# Mutations in a minibinder against a Psychromonas protein

The target was a dinitrogenase iron-molybdenum cofactor biosynthesis domain-containing protein from an unclassified Psychromonas.

Target sequence: MSYVIALTGGKLAPRFSKAEIFEFYNTQKRKIAVYKNPALDVSGCAGKRLLVNLLIERQCKTVIVRKIGENTLAKLLQASIQVQQGNTRHNIDQLLDDAILETNLLTDASQGVPKKCNGHTEHKGCKGHAG

Starting binder sequence: DIFIQILLSPKEIKELLKNPEKYIEKYVKEVVEMFREHFGIEVSEEIVRKGFKEFIKALKSGKISGTYREGGYRVEFRFDKENGVAFFTLYVLQ

Predicted starting complex, target first:
């Protein structure tokens, strides 16, 4: 089981799906893996699905995010992955402690950022509202 | 075990297949640098290079996945046909 942090420039990425990398930590808070974010190269629902599948394959217990879309949050919760909203003033060690203590879990998809439609007749990509 | 995974885009895969001698070193350097940066270890460039050569060989023969093992290293790769991307993962056994 691992704790995963979505990072850009060494800090919590502003949006989960736009992170540059994901760093995986074991229960002793040691870094064990680094992934480049597949959703940066594969847009839309497909990219987010690859990212969620990555977390599932690697037995992610908790992913630490700043902001996350409603649809992506729903997929993570459906996969029994806990989602901790991280404090942007905390360093990685503190973020891991917060996640271990479960201080700010997102437990419902409505706590994610709603998907904005940029246009009048934009297509419903992955059959979700946000992502 | 510790590991690093990178993704190769459709353009990057085409470059590797068309001219492997020109493009392999870019990705070998990237993997080695990521291990140094994130884990403070020096992985074998030669083994990483062999892993990419096995990846290229597999793609040319129509395979969508494979592994390569040498010493304390394991390379896994897979091609996602739906999106045209590939994943390359280097594990260092501990």
């Amino acid at each position: 089981m691992s704790y995963v942090i979505a990072l850009t420039g060494g800090k919590l990425a502003p949006r989960f799906s736009k992170a540059e990398i994901f760093e995986f930590y074991n229960t002793q808070k040691r870094k064990i893996a680094v992934y480049k974010n597949p959703a940066l190269d594969v847009s839309g629902c497909a990219g987010k699905r690859l990212l969620v599948n990555l977390l599932i394959e690697r037995q992610c217990k908790t992913v630490i995010v700043r902001k996350i879309g409603e649809n992506t949050l729903a997929k993570l919760l459906q996969a029994s992955i806990q989602v901790q909203q991280g404090n942007t003033r905390h360093n990685i060690d503190q973020l891991l402690d917060d996640a271990i203590l479960e201080t700010n879990l997102l437990t419902d998809a409505s706590q994610g950022v709603p998907k904005k439609c940029n246009g009048h007749t934009e297509h419903k990509g992955c059959k979700g509202h946000a992502g | 075990d510790i590991f690093i995974q990178i993704l190769l885009s459709p353009k990057e895969i085409k470059e590797l297949l068309k001219n492997p001698e020109k493009y392999i070193e870019k990705y070998v350097k990237e993997v080695v640098e990521m291990f140094r940066e994130h884990f403070g270890i020096e992985v074998s460039e030669e083994i990483v290079r062999k892993g990419f050569k096995e990846f290229i060989k597999a793609l040319k023969s129509g395979k969508i996945s494979g592994t390569y093992r040498e010493g304390g290293y394991r390379v896994e790769f897979r091609f996602d046909k739906e999106n045209g991307v590939a994943f390359f993962t280097l594990y260092v056994l501990q």

All structures and changes in binding described here were predicted, not measured.

## L to F at position 7, T to V at position 67

The predicted effect of these binder mutations was positive, and the variant became the incumbent, or best design so far. In the first strand, L7 had touched target P38 and D41; the larger F7 also reached target K36 and N37. Position 67 made no consistent contact, so the ring's wider coverage was the likelier cause.

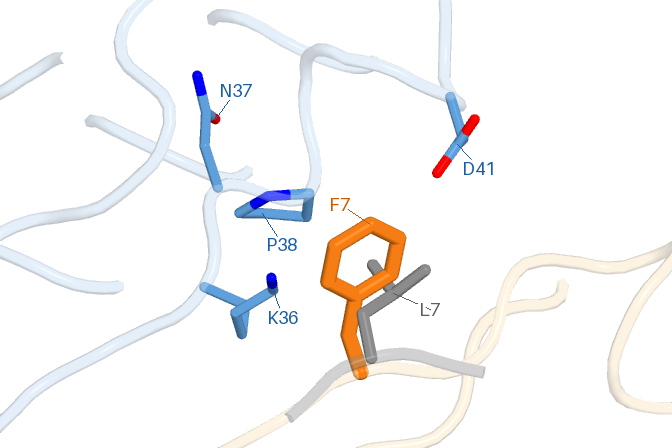
L to F at position 7 (old side chain gray, new orange), with target K36, N37, P38 and D41 in blue. Only one of the repeated predictions is pictured each time, with dashes for its possible hydrogen bonds; the discussion ignores those that don't recur across predictions.

## E to H at position 30, M to F at position 34, D to N at position 80

This variant had a strongly negative predicted effect and could not be placed reliably on the target. In the incumbent's second helix, E30 formed a salt bridge with target K36, and M34 lay against target V34 and K36. Losing the charge or crowding this patch may have been responsible.

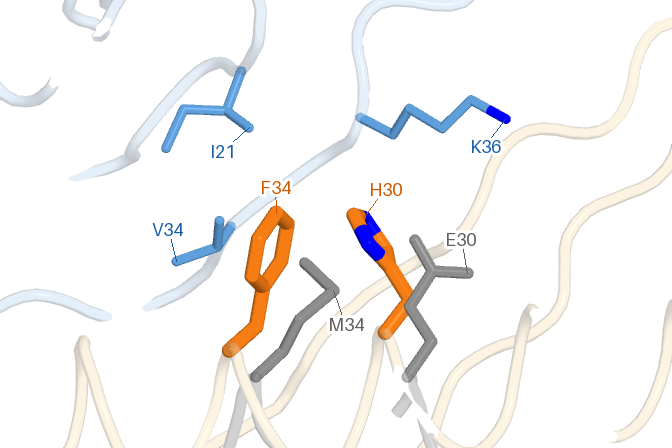
M to F at position 34 and E to H at position 30, with target I21, V34 and K36.

## I to A at position 2, F to L at position 3, F to W at position 87

The predicted effect was neutral. Binder A2 only grazed target I32, and L3 lost the contact with target R58 but kept its backbone hydrogen bonds to target I32 and V34. W87 exchanged target L54 for L50. Strand pairing appeared to matter more here than side-chain bulk.

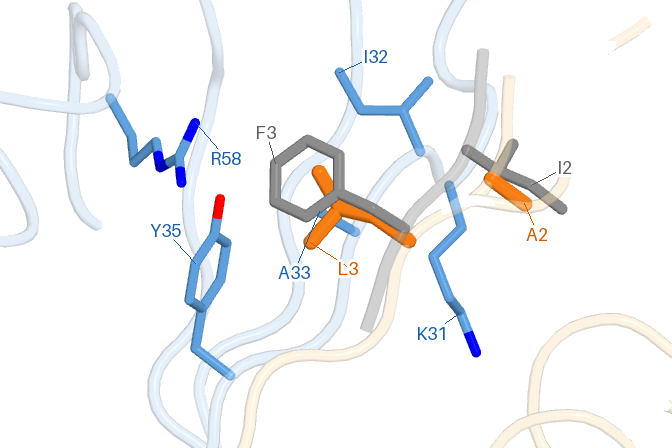
F to L at position 3 and I to A at position 2, with target I32, A33, Y35 and R58.

## I to W at position 2, Q to W at position 5

Together, the tryptophans had a strongly negative predicted effect. Binder W5 reached target L54 and R58 but lost the backbone hydrogen bond to target K36, while F3 lost its bond to target V34. W2 made only glancing contacts. The bulky rings probably disturbed the paired strands.

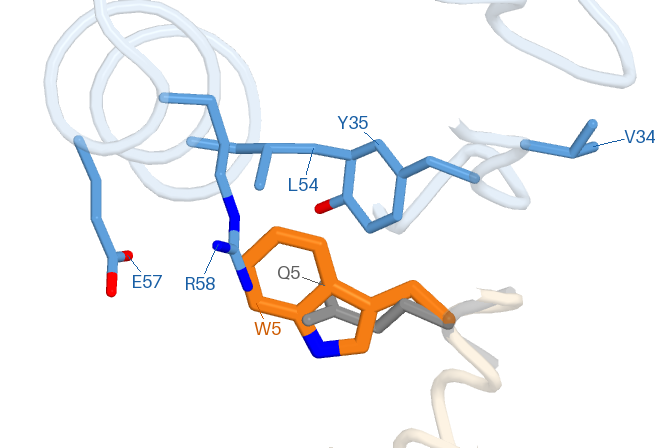
Q to W at position 5, with target Y35, L54 and R58.

## Q to D at position 5, I to Q at position 6

The predicted effect was strongly negative. Binder Q6 gained a hydrogen bond to target K36, but D5 lost the backbone bond to that residue, and F7 lost target K36 and N37. Aspartate is poorly suited to strands and may have loosened the pairing.

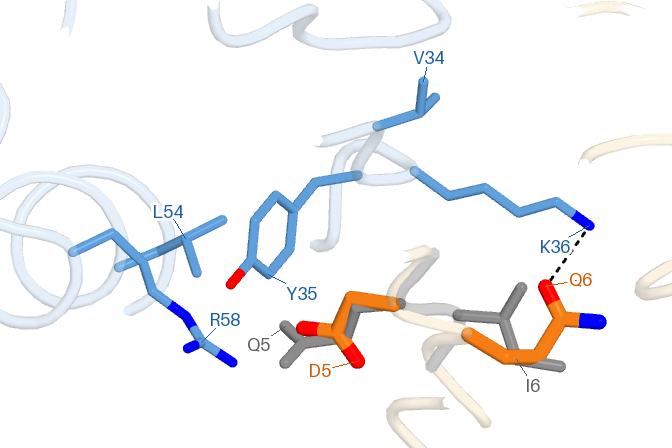
Q to D at position 5 and I to Q at position 6, with target V34, Y35 and K36.

## F to Q at position 7, V to F at position 85, F to H at position 87

A strongly negative effect was predicted, with no dependable binding geometry. Binder F7 had covered target K36 through P38, and F87 had touched target L54. Making both more polar may have weakened nonpolar packing, although enlarging V85 near target L50 could also have contributed.

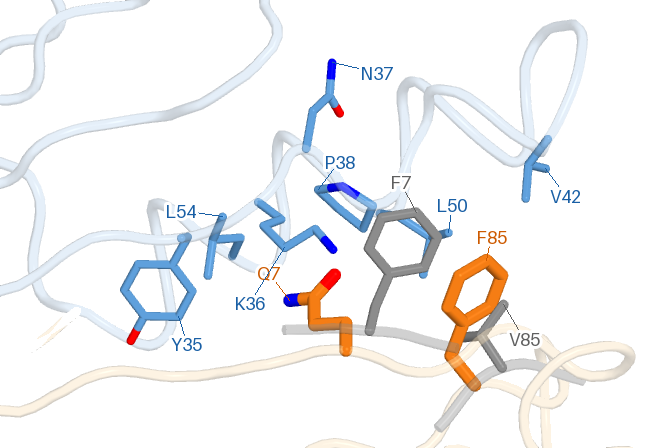
F to Q at position 7 and V to F at position 85, with target P38, V42 and L50.

## Q to E at position 5, M to F at position 34, H to Y at position 38

The predicted effect was strongly negative, and the modelled placement was too uncertain to assign contacts. Binder Q5, M34 and H38 had all met the target strand carrying V34. Phenylalanine at binder position 34 had now accompanied this result twice, making it a suspect.

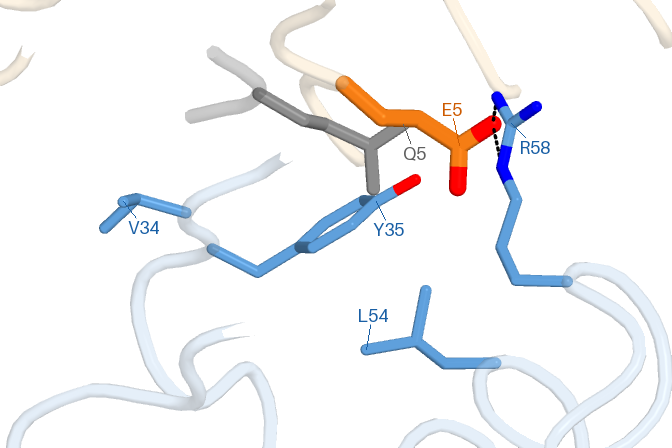
Q to E at position 5, with target V34, Y35, L54 and R58.

## Q to M at position 5, F to L at position 7, Y to Q at position 91

These mutations were neutral in their predicted effect. Binder M5 kept both backbone bonds and added contact with target L54. That gain may have offset L7's loss of target K36 and N37, and Q91's loss of the hydrogen bond to target R58.

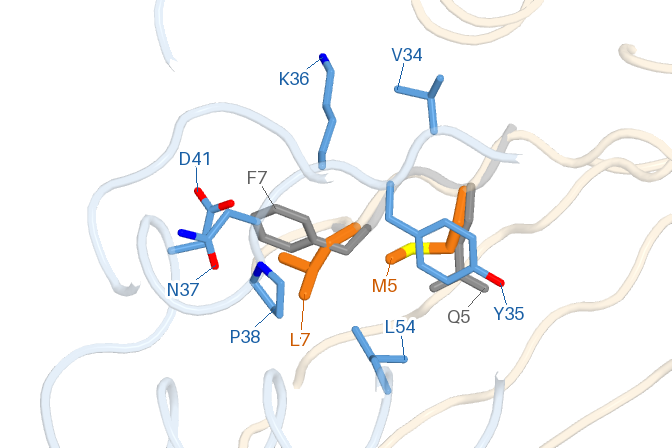
Q to M at position 5 and F to L at position 7, with target Y35, K36, P38 and L54.

## F to A at position 3, N to A at position 83

The predicted effect was positive, and this variant replaced the incumbent. Binder A3 gave up side-chain contact with target A33, Y35 and R58 but retained its backbone bonds. In a loop, A83 touched target V42 as well as L50. Binder D80 gained a salt bridge to target R49 and, with F87, contacted target L50. Smaller side chains may have let the binder settle against this helix.

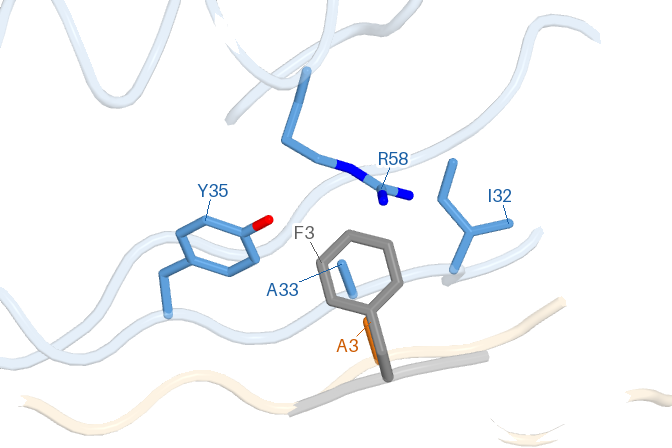
F to A at position 3, with target I32, A33, Y35 and R58.

## M to A at position 34, Y to H at position 91

For this pair, the predicted effect was strongly negative. Binder A34 no longer reached target K36, and F39 lost target V34. Y91 had been marginal at the incumbent's interface, so removing the methionine was the more plausible cause.

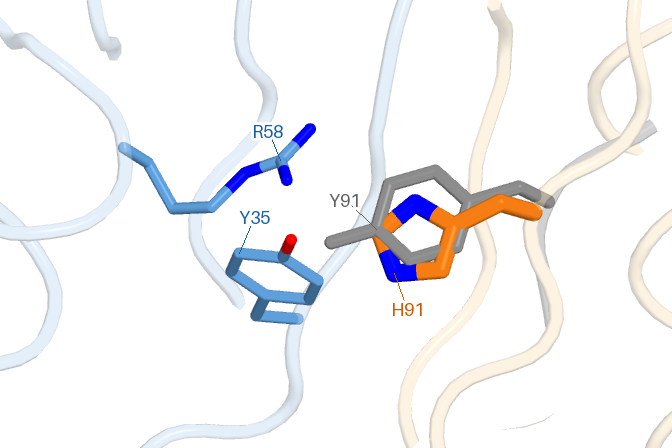
Y to H at position 91, with target Y35 and R58.

## A to S at position 3, H to Y at position 38, V to I at position 67

The predicted effect was negligible. Binder S3 preserved the strand pairing, and I67 stayed outside the interface. Y38 kept contact with target V34, reached target I21 and formed a hydrogen bond involving backbone atoms with target K31. The contacts did not explain why these additions brought no gain.

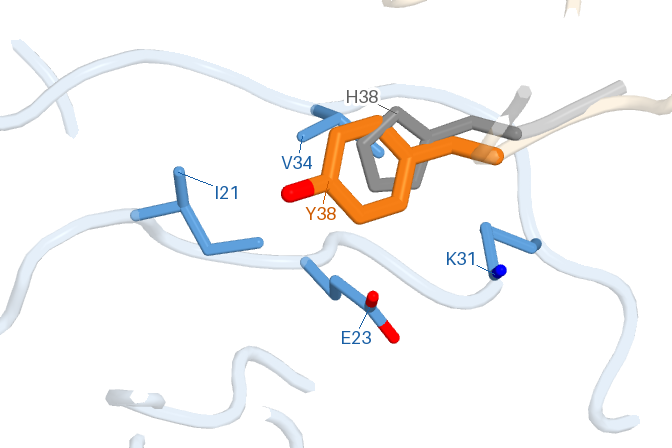
H to Y at position 38, with target I21, E23, K31 and V34.

## F to P at position 7, S to N at position 9, H to Y at position 38

A positive effect was predicted, and all three mutations entered the incumbent. Binder P7 kept only target K36 and P38, but the loop residue N9 hydrogen-bonded to target D41, which S9 had merely brushed. Y38 again added target I21 and K31. Rigid proline may have helped position N9, though no mutation was isolated.

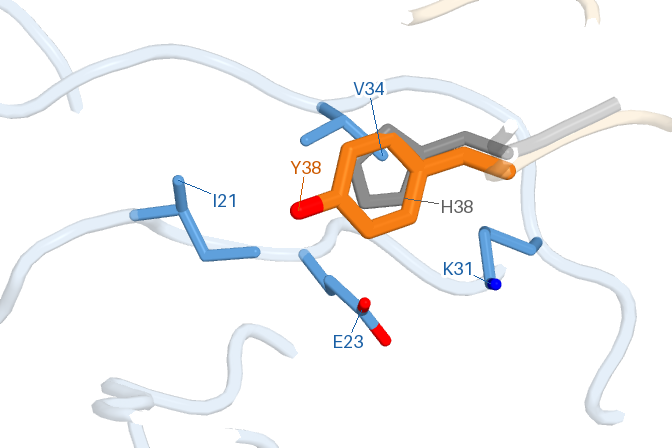
H to Y at position 38, with target I21, E23, K31 and V34.

## P to M at position 7, F to Q at position 87

Here the predicted effect was negative. Binder M7 retained proline's contacts, but the hydrogen bonds from N9 to target D41 and from Y38 to target K31 disappeared. Polar Q87 lost target L50. Greater flexibility and poorer nonpolar packing were both possible causes.

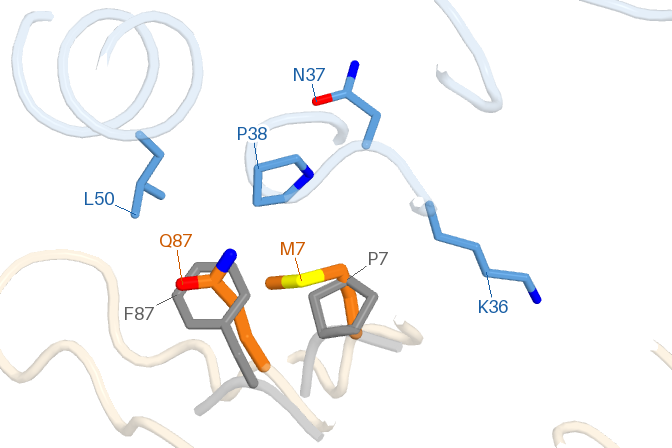
P to M at position 7 and F to Q at position 87, with target K36, P38 and L50.

## A to P at position 3, Y to H at position 38

The predicted effect was negative. Binder P3, which has no backbone amide hydrogen, lost the bond to target I32, and the neighboring I2 and I4 lost their contacts. H38 still bonded to target K31 but did not reach target I21. Either loss could have accounted for the result.

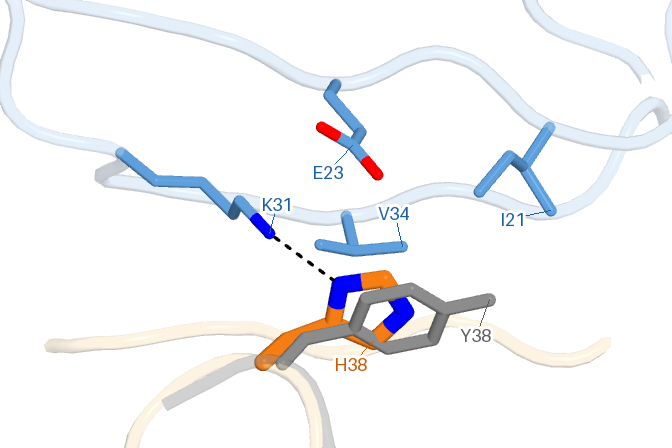
Y to H at position 38, with target I21, E23, K31 and V34.

## I to T at position 4, Q to M at position 5

This variant's predicted effect was neutral. Binder T4 made less contact with target V34 than I4 had, but M34 now touched that residue, perhaps compensating. M5 again preserved the backbone bonds to target V34 and K36.

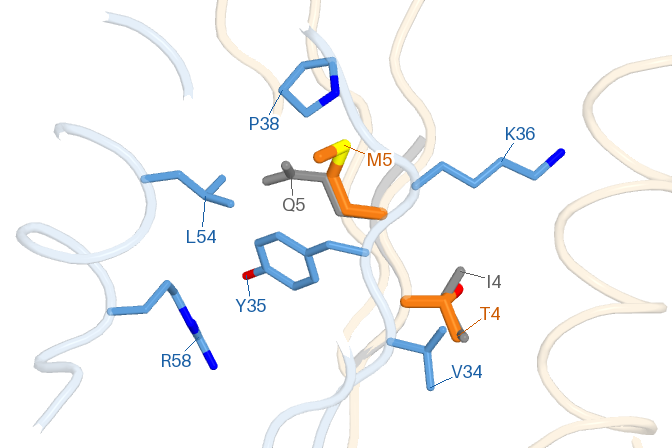
Q to M at position 5 and I to T at position 4, with target V34, Y35 and K36.

## P to R at position 7, R to V at position 78, D to E at position 80

The combination had a negative predicted effect. Binder R7 left target K36 and bonded to the backbone of target L40, while N9 lost its bond to target D41. In the third strand, V78 could not maintain the salt bridge to target E57, whereas E80 kept the one to target R49. The losses apparently outweighed the new bond.

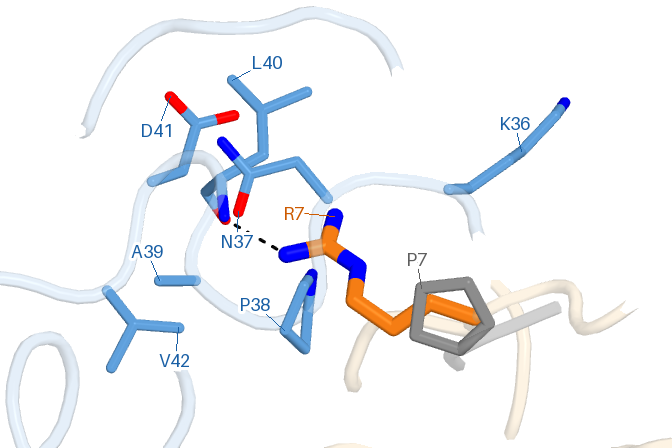
P to R at position 7, with target K36, P38, L40 and D41.

## I to L at position 4, R to Q at position 78

No appreciable effect was predicted. Binder L4 only skimmed target V34, and Q78 gave up the salt bridge to target E57. That charge pair therefore seemed dispensable, and an unlikely sole cause of the preceding result.

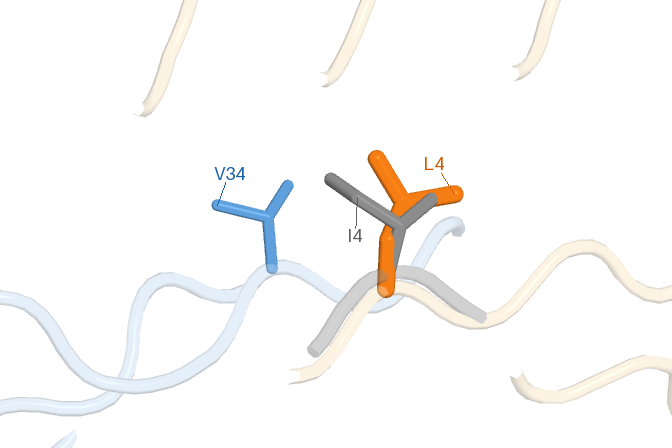
I to L at position 4, with target V34.

## Q to R at position 5, F to P at position 39

The predicted effect was negative. Binder R5 kept its backbone bonds and added a salt bridge to target E57. However, P39 lost all of phenylalanine's contact with target K31 through V34, and Y38 lost target I21 and K31. Proline probably also distorted the second helix.

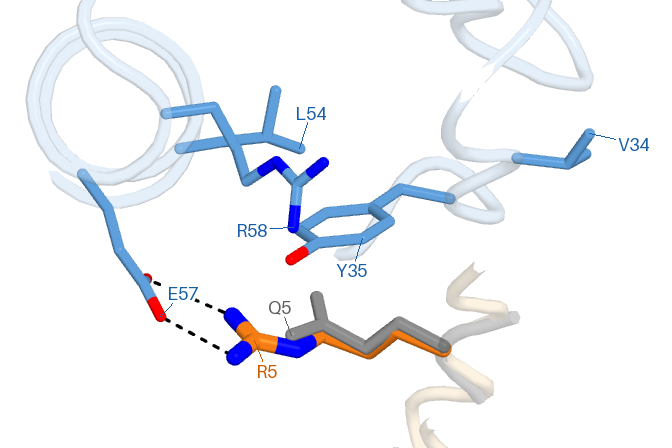
Q to R at position 5, with target V34, Y35 and E57.

## I to Y at position 2, E to Y at position 30, R to N at position 78

These mutations produced a negative predicted effect. Binder Y2 gained a hydrogen bond to target R30, but Y30 replaced the salt bridge to target K36 with a hydrogen bond, and N78 lost target E57. Since glutamine had been tolerated at position 78, the lost lysine pairing was a plausible cause.

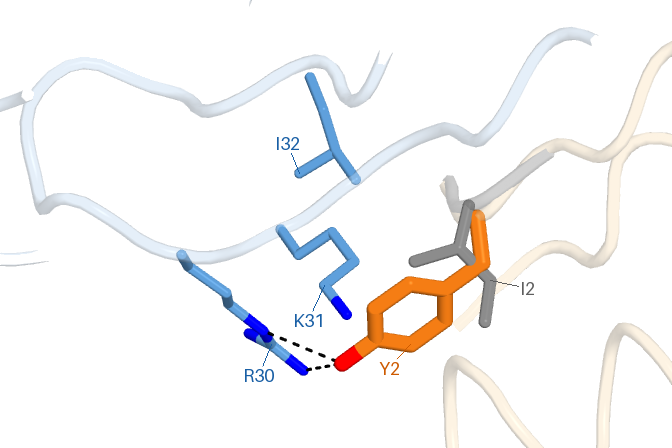
I to Y at position 2, with target R30, K31 and I32.

## Final design and interface preferences

The best design carried F to A at position 3, L to P at position 7, S to N at position 9, H to Y at position 38, T to V at position 67 and N to A at position 83. Its interface was confidently modelled, and its predicted effect relative to the start was strongly positive.

Final binder sequence: DIAIQIPLNPKEIKELLKNPEKYIEKYVKEVVEMFREYFGIEVSEEIVRKGFKEFIKALKSGKISGVYREGGYRVEFRFDKEAGVAFFTLYVLQ

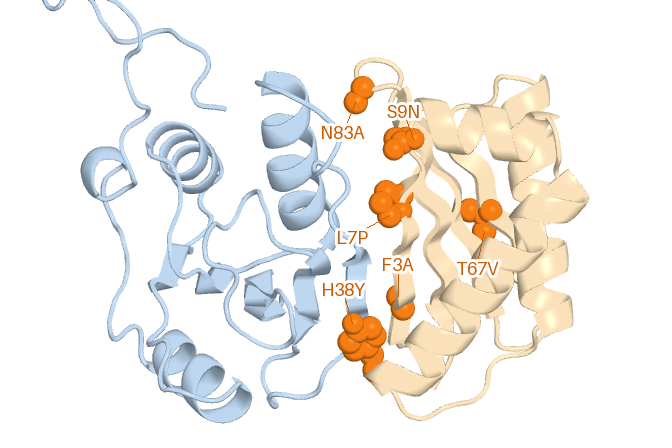
The final complex, with the target pale blue, the binder pale orange and side chains that differ from the start as orange spheres.

The predictions favored a binder strand paired through positions 3 and 5 with the backbone of target I32, V34 and K36. A small side chain sufficed at position 3, and glutamine or methionine suited position 5. Beyond these, binder P7 beside target P38 and N9 bonded to target D41 belonged to the best combination.

In the binder's second helix, the predictions favored acidic E30 and flexible, nonpolar M34 at target K36, with aromatic Y38 and F39 around target V34. Against the target helix, they favored acidic D80 and E82 at target R49, and nonpolar A83, V85 and F87 at target L50.

Binder changes to avoid appeared to include proline at position 3 or 39, tryptophan or charge at position 5, phenylalanine or alanine at position 34, loss of the acid at position 30, and polar residues at position 87. Each was tested only alongside other mutations, so these preferences remained inferences.